Reading a binder's interface with an S26 peptidase domain

The binder covers a surface of strands, loops and a helical stretch on a peptidase S26 domain-containing protein, where aromatic and aliphatic side chains lie beside polar and charged ones.

Target sequence: MALALTLIAGSLIALSVHQKVPAVVYNPSASAPLGYYRTLPATPLKWGDWVLVEAPDFARRLADSRGYLPANVPMIKAVAALAGDRICADGNRITINGTVAAVRLRIDHRGRPLPWWTGCRTLTNGEIFVLNRAAPSSFDGRYFGPMSRQSVLARLVHL

Starting binder: DEEEKETLETIQKLLDEARELLEKAEGNEPSDEEYKELAKIFYKIPQLLSKEMVKSDLKLSPEFENASAKLEKIYAEFSKFSPDV

This is the structural model for those sequences.
Amino acid sequence: MALALTLIAGSLIALSVHQKVPAVVYNPSASAPLGYYRTLPATPLKWGDWVLVEAPDFARRLADSRGYLPANVPMIKAVAALAGDRICADGNRITINGTVAAVRLRIDHRGRPLPWWTGCRTLTNGEIFVLNRAAPSSFDGRYFGPMSRQSVLARLVHL
Amino acid sequence: DEEEKETLETIQKLLDEARELLEKAEGNEPSDEEYKELAKIFYKIPQLLSKEMVKSDLKLSPEFENASAKLEKIYAEFSKFSPDV
């Protein structure tokens, strides 16, 4: 399950009125460390950073239609690979630089197919790959591949 | 203060609604619409908690900490019924 804690600026005023990104986000899901995170500028990033990300459009639409997460809600994920790293998807296994980083499922709990990519690529500048490695059910890069660094809304530090 | 009390009451009402929806689901699998309703609640409560965390200068009162603990328990139960991705 890949429910992400994300805040929408607006009439609820959960956050700073002058930021596009909320000052604090709360995660109730064990897929990432529970509790509150301070948001920080999205650069620089390093391996293992927690990030608030806007998933690719097809993944957001899929998650919304299936009731995983509303389409406008960003996800909390960890940076698993950056420029120069080689990621591969072979069968159920996701590797980073030759080391198994995650395992993925063909279908969700209701038997519906999950997105599937195969092959290898070396990430370029401006690309990022995210995985919540400790969460076997995470809806993350194991299903939707690498994404643009511009999709990172904030770096997160656990409070 | 008055705003703080209203926010806490709203969170507690939403927690009760989420609990009630999940208890119904234990007898039947929730519909897609019921899953979407739960997802909205699980998005809204964190929004309110984050707002209070900012207002309190990162020092939430015990009542809000109790509310977050309840949310985490209910969410863990939701995860058992929710489709994995």
């Amino acid at each position: 399950m890949a429910l992400a804690l994300t805040l929408i600026a607006g009439s609820l005023i959960a956050l700073s009125v002058h930021q596009k990104v909320p000052a604090v986000v709360y995660n109730p899901s064990a897929s990432a460390p529970l509790g509150y995170y301070r948001t920080l500028p999205a650069t620089p990033l390093k391996w293992g950073d927690w990030v608030l990300v806007e998933a690719p459009d097809f993944a957001r639409r899929l998650a919304d239609s299936r009731g995983y997460l509303p389409a406008n809600v960003p996800m909390i994920k960890a940076v698993a690979a950056l420029a120069g790293d080689r990621i591969c998807a072979d069968g159920n296994r996701i590797t980073i630089n030759g080391t198994v980083a995650a395992v993925r499922l063909r279908i969700d709990h209701r038997g519906r197919p999950l997105p599937w990519w195969t092959g290898c690529r070396t990430l370029t500048n401006g690309e990022i790959f995210v995985l919540n490695r400790a969460a076997p059910s995470s809806f993350d890069g194991r299903y939707f591949g690498p994404m643009s660094r511009q999709s990172v809304l904030a770096r997160l530090v656990h409070l | 203060d008055e705003e703080e009390k209203e926010t806490l009451e709203t969170i507690q009402k939403l927690l009760d609604e989420a609990r009630e929806l999940l208890e119904k689901a234990e007898g039947n699998e929730p519909s897609d619409e019921e899953y979407k309703e739960l997802a909205k609640i699980f998005y809204k409560i964190p929004q309110l908690l984050s707002k209070e965390m900012v207002k309190s200068d990162l020092k939430l009162s015990p009542e809000f900490e109790n509310a977050s603990a309840k949310l985490e328990k209910i969410y863990a139960e939701f995860s058992k019924f929710s489709p994995d991705v």

All structures and binding effects here are computed estimates, which experiments would have to confirm.

The binder's second helix runs past target V24, Y26, Y36, V73 and R110. Its third helix meets target Y26, P28 and L34, and its tail reaches target Y68 and F139. Every edit is to the binder, and each design is built on and compared with the working design, the best so far.

What does F42→M/S50→M do in the second helix?

Prediction: Affinity is lower. Binder M50 touches more of the target strand V24 to Y26 but gives up serine's hydrogen bond to the Y26 backbone, while binder P46 slips from target P28. Position 42 has no lasting contact either way. Crowding at 50 is a possible cause.

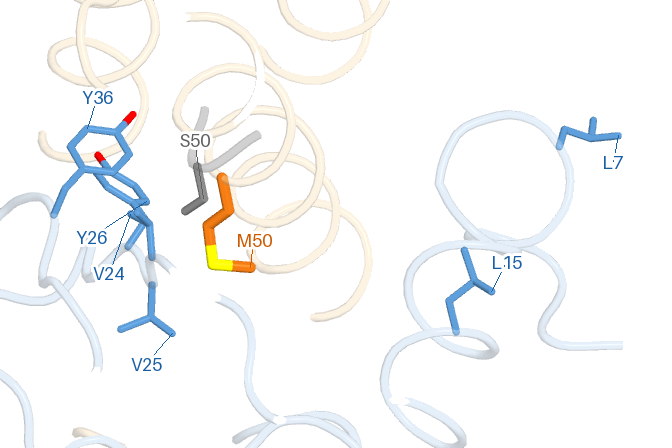
Binder S50→M near target V24, V25 and Y26, with the old side chain gray, the new one orange and target residues blue. Each close-up shows one of several predicted models, with close polar atoms joined by dashes; the description keeps to bonds found in a majority of the models.

How does S50→A/L60→Y fare?

Prediction: Affinity is higher, and this becomes the working design. Binder A50 also forgoes the hydrogen bond, but fits against target V24 and V25, whose greasy side chains plausibly suit a methyl group. Loop residue Y60 keeps leucine's contact with target Y36. Either edit could be responsible.

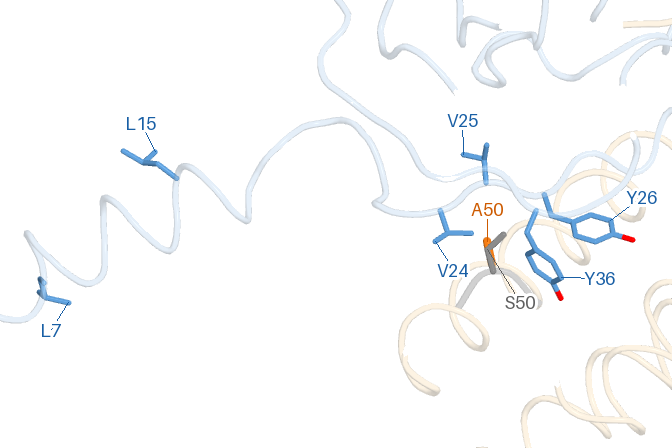
Binder S50→A near target V24, V25 and Y26.

What about L71→G/F78→Y/D84→N, in the third helix and tail?

Prediction: Affinity is much lower. Glycine removes the binder side chain that lay against target Y26 and P28, and may loosen the helix. Binder Y78 gains a hydrogen bond to the target G67 backbone, while N84 loses a backbone bond to target S137.

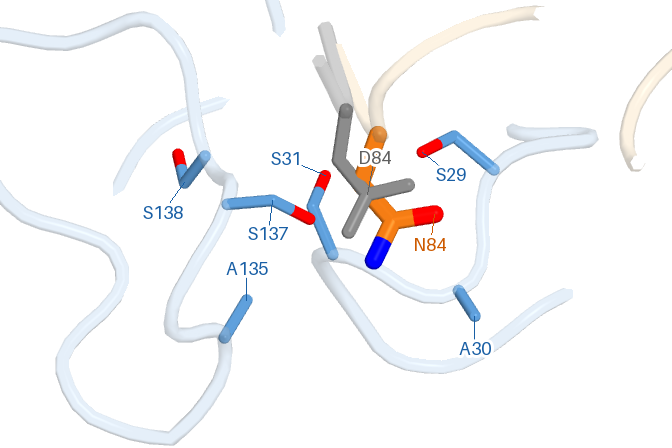
Binder D84→N near target S31, S137 and S138.

Where does F42→E/Y43→L/A50→I/F81→V lead?

Prediction: To far lower affinity, with no reliable placement of the binder. Previously binder Y43 touched target V73, and A50 sat against target V24 and V25. Losing that ring or crowding that strand could matter, but the edits cannot be separated.

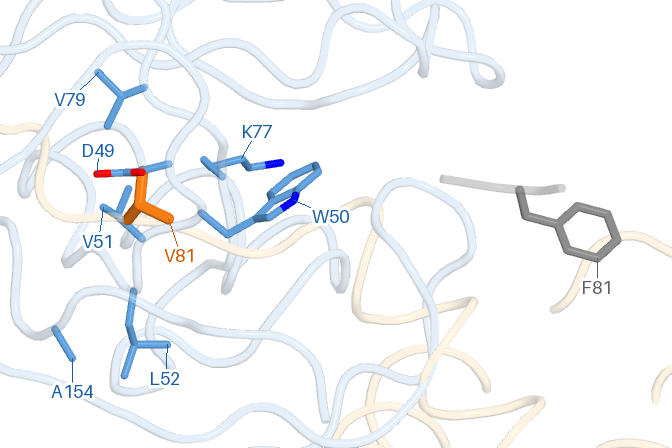
Binder F81→V laid onto the earlier design's pose, with target V51, K77 and V79.

What happens with Y75→K/F81→A/S82→T?

Prediction: Affinity is again much lower, and the binding arrangement is uncertain. Binder F81 and S82 only grazed the target, whereas Y75 rested on target P28 and S29. Rings stack well on proline, so losing this one is a reasonable suspect.

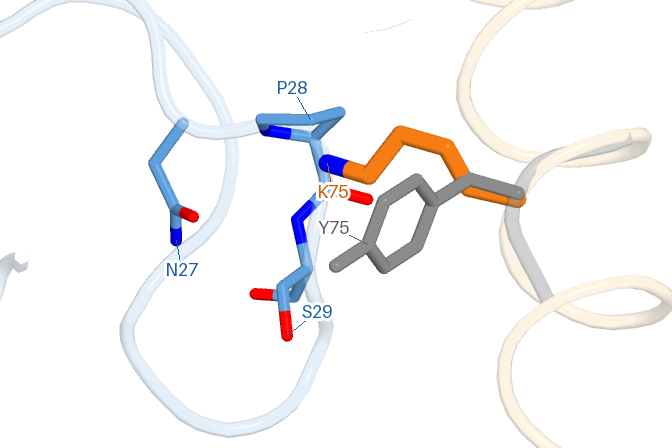
Binder Y75→K laid onto the earlier design's pose, with target N27, P28 and S29.

And F42→K/M53→A/F81→Y?

Prediction: This design has lower affinity. Binder A53 still touches target Y36 but no longer reaches V24, probably leaving hydrophobic surface uncovered. Binder positions 42 and 81 remain marginal.

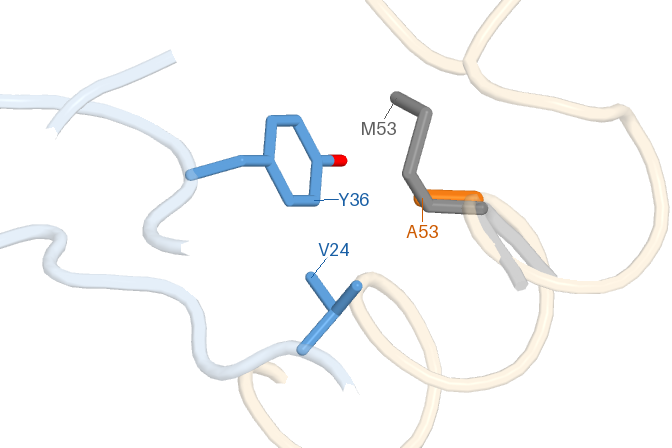
Binder M53→A beside target V24 and Y36.

What follows from F42→Y/L49→F?

Prediction: Affinity is far lower, and no dependable complex emerges. Binder L49 lay against target Y26 and Y36, where a rigid ring may not fit. Binder F42 only brushed target P28, though its edit could contribute.

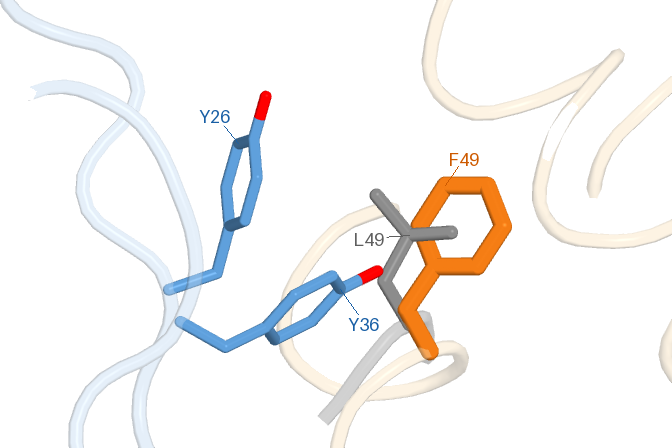
Binder L49→F with target Y26 and Y36.

How does the target take Y35→Q/P46→W/V85→Y?

Prediction: With lower affinity. Binder Q35 and W46 keep their predecessors' partners, but L49 leaves target Y26 and Y36, perhaps displaced by the nearby tryptophan. In the tail, Y85 gains a hydrogen bond to target H109 and loses touch with target L69.

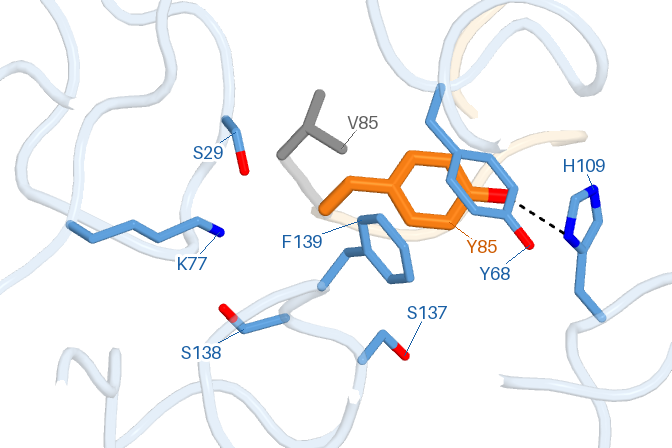
Binder V85→Y near target Y68, K77, H109 and F139.

What comes of Y35→K/A39→N/Y43→W, along the second helix?

Prediction: Affinity is higher, so all three edits enter the working design. Where tyrosine reached only target V73, binder W43 also covers P28, L69 and P70, a nonpolar patch suited to a broad ring. Binder N39 hydrogen-bonds to the target G67 backbone and touches P70. Binder K35 meets target G67 but sits near the like charges of R110 and R112, so it need not be helping.

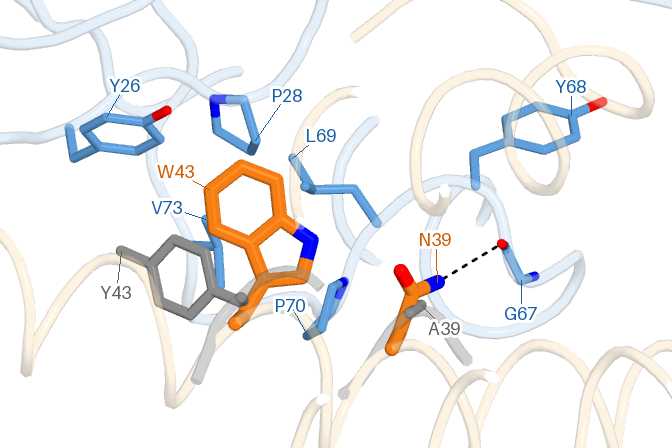
Binder Y43→W and A39→N near target P28, G67, L69, P70 and V73.

What is the effect of P30→I/D32→N/E72→S/V85→I?

Prediction: Affinity is much lower. Neutral N32 forfeits the binder's salt bridges to target R110 and R112, I30 loses a backbone bond to R110, and S72 hardly reaches target Y26 or L34. Binder I85 finds new partners, including target L114 and Y143, which evidently do not compensate.

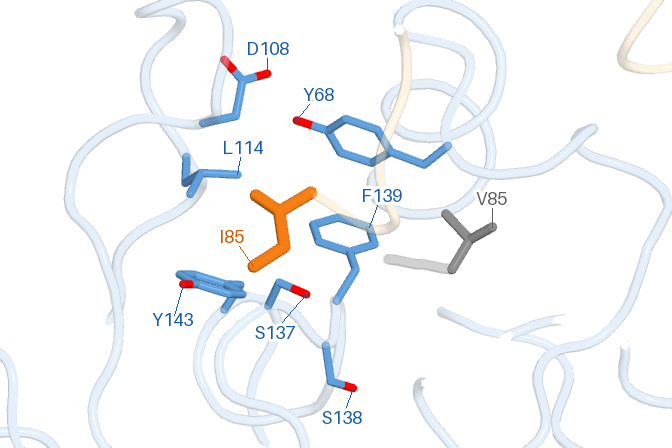
Binder V85→I, with the old binder laid onto the new pose, near target Y68, L114, F139 and Y143.

Suppose the edits are W43→L/L49→E/K80→F/F81→Y?

Prediction: Far lower affinity results, and the binder's position is unresolved. The edits remove the broad ring at 43 and put a charge at 49, where leucine met target Y26 and Y36. Both seem costly on a hydrophobic surface.

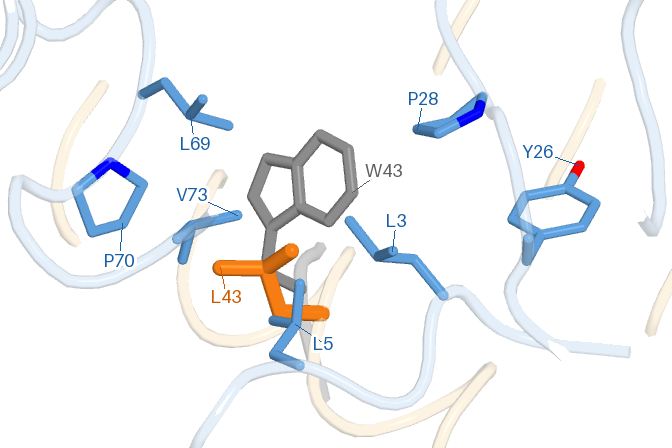
Binder W43→L with target P28, L69, P70 and V73.

How about S31→E/K35→P/A50→K/F81→I?

Prediction: Affinity is much lower. Binder K50 brings a long, charged chain to target V24 and loses V25. Proline at 35 may distort the helix, which would fit binder E29 losing its salt bridge to target R110. Binder positions 31 and 81 stay peripheral.

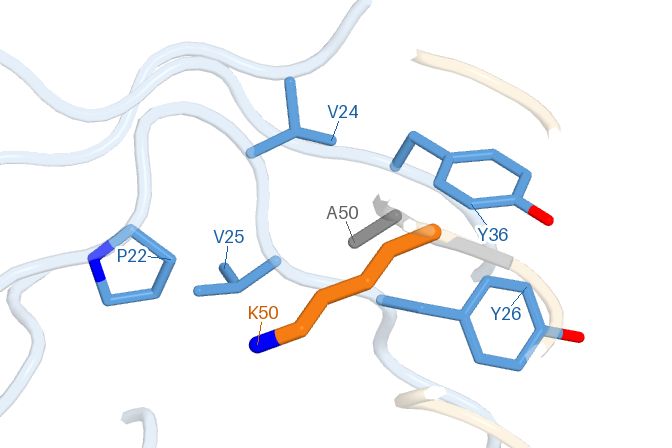
Binder A50→K near target V24, V25 and Y26.

What does K35→P/L58→F/E72→K/Y75→F bring?

Prediction: Lower affinity. Binder F58 gains contact with target V24, R38 and L159, and F75 stays on target P28 and S29. Binder K72 keeps target L34 but loses Y26. The bridge from binder E29 to target R110 disappears again, casting suspicion on the shared proline.

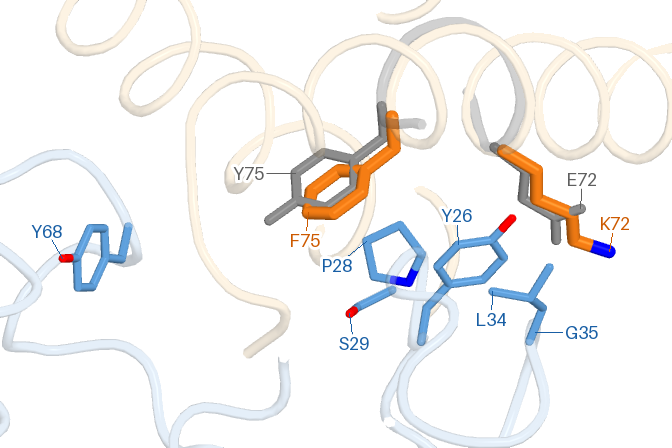
Binder E72→K and Y75→F near target Y26, P28, S29 and L34.

How does W43→I/S68→F/E72→V/D84→H turn out?

Prediction: Affinity is far lower, with no trustworthy pose to inspect. The binder gives up its tryptophan and puts a bulky ring at 68, where little serine sat against target Y26. Either could hurt, as could the other edits.

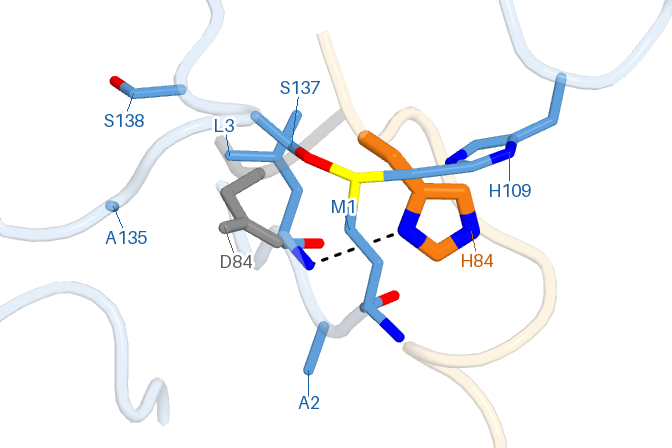
Binder D84→H with target H109, A135, S137 and S138.

What changes with M53→F/E72→R/S82→I/D84→A?

Prediction: Affinity is higher, and the working design takes all four edits. Binder F53 keeps target V24 and Y36, and I82 keeps target Y68, perhaps covering them better. Binder A84 preserves the backbone bonds to target K77, S137 and F139, which evidently need no acidic side chain. Binder R72 loses glutamate's hydrogen bond to target Y26, while binder S68 now bonds to that residue through its side chain. No single edit can be credited.

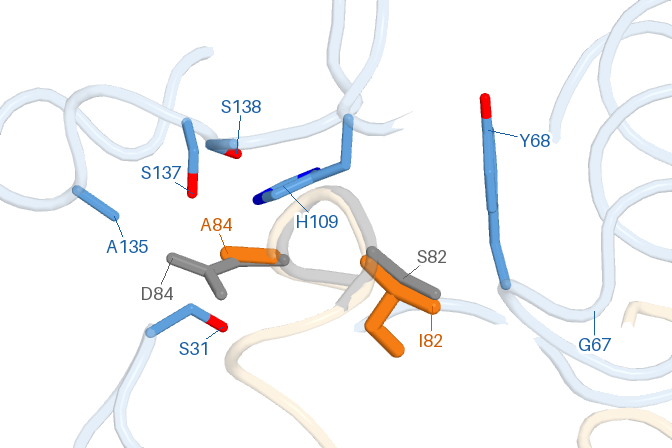
Binder D84→A and S82→I near target Y68, S137 and S138.

What do we get from K36→R/N39→Y?

Prediction: Affinity is much lower. Binder Y39 adds a hydrogen bond to the target Y68 backbone, but R36 loses its faint contact, and binder D32 parts from target R66 and R112. The larger ring may shift this end of the helix.

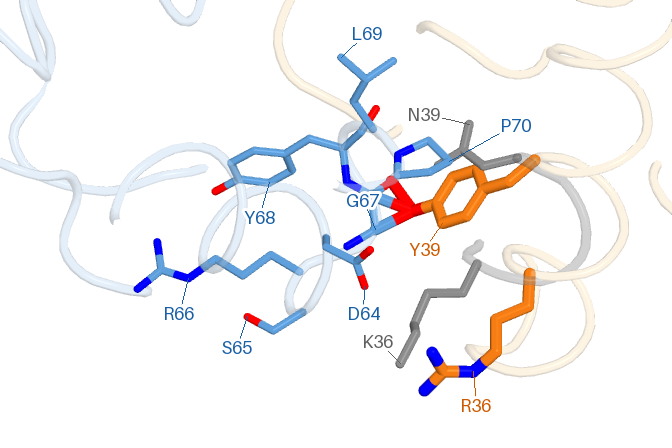
Binder N39→Y and K36→R near target D64, R66, G67, Y68 and P70.

The best design overall carries Y35→K/A39→N/Y43→W/S50→A/M53→F/L60→Y/E72→R/S82→I/D84→A. Its predicted affinity is far higher than the starting binder's, and its interface is modelled with confidence.

Final binder: DEEEKETLETIQKLLDEARELLEKAEGNEPSDEEKKELNKIFWKIPQLLAKEFVKSDLKYSPEFENASAKLRKIYAEFSKFIPAV

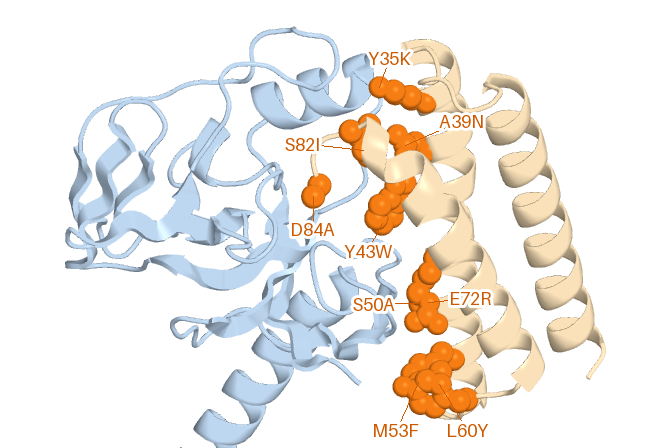
The final complex, with the target pale blue, the binder pale orange and side chains that differ from the start as orange spheres.

So what does this target want? Because edits came in groups, each preference is an inference. The predictions favor hydrophobic cover fitted to the available space: on the binder, tryptophan at 43 over target P28, L69, P70 and V73, leucine at 49 against target Y26 and Y36, alanine at 50 beside target V24 and V25, and a large nonpolar residue at 53. They also favor keeping binder P46, L71 and a ring at 75 around target P28, with small S68 against target Y26.

At the edges, they favor acidic binder D32 facing target R110 and R112, asparagine at 39 bonding to the target G67 backbone, and a tail whose backbone pairs with target S137 and F139. They disfavor bulk or charge at binder positions 49 and 50, smaller aliphatic residues at 43, proline at 35 and glycine at 71. A new contact is no guarantee of higher predicted affinity when established ones are lost alongside it.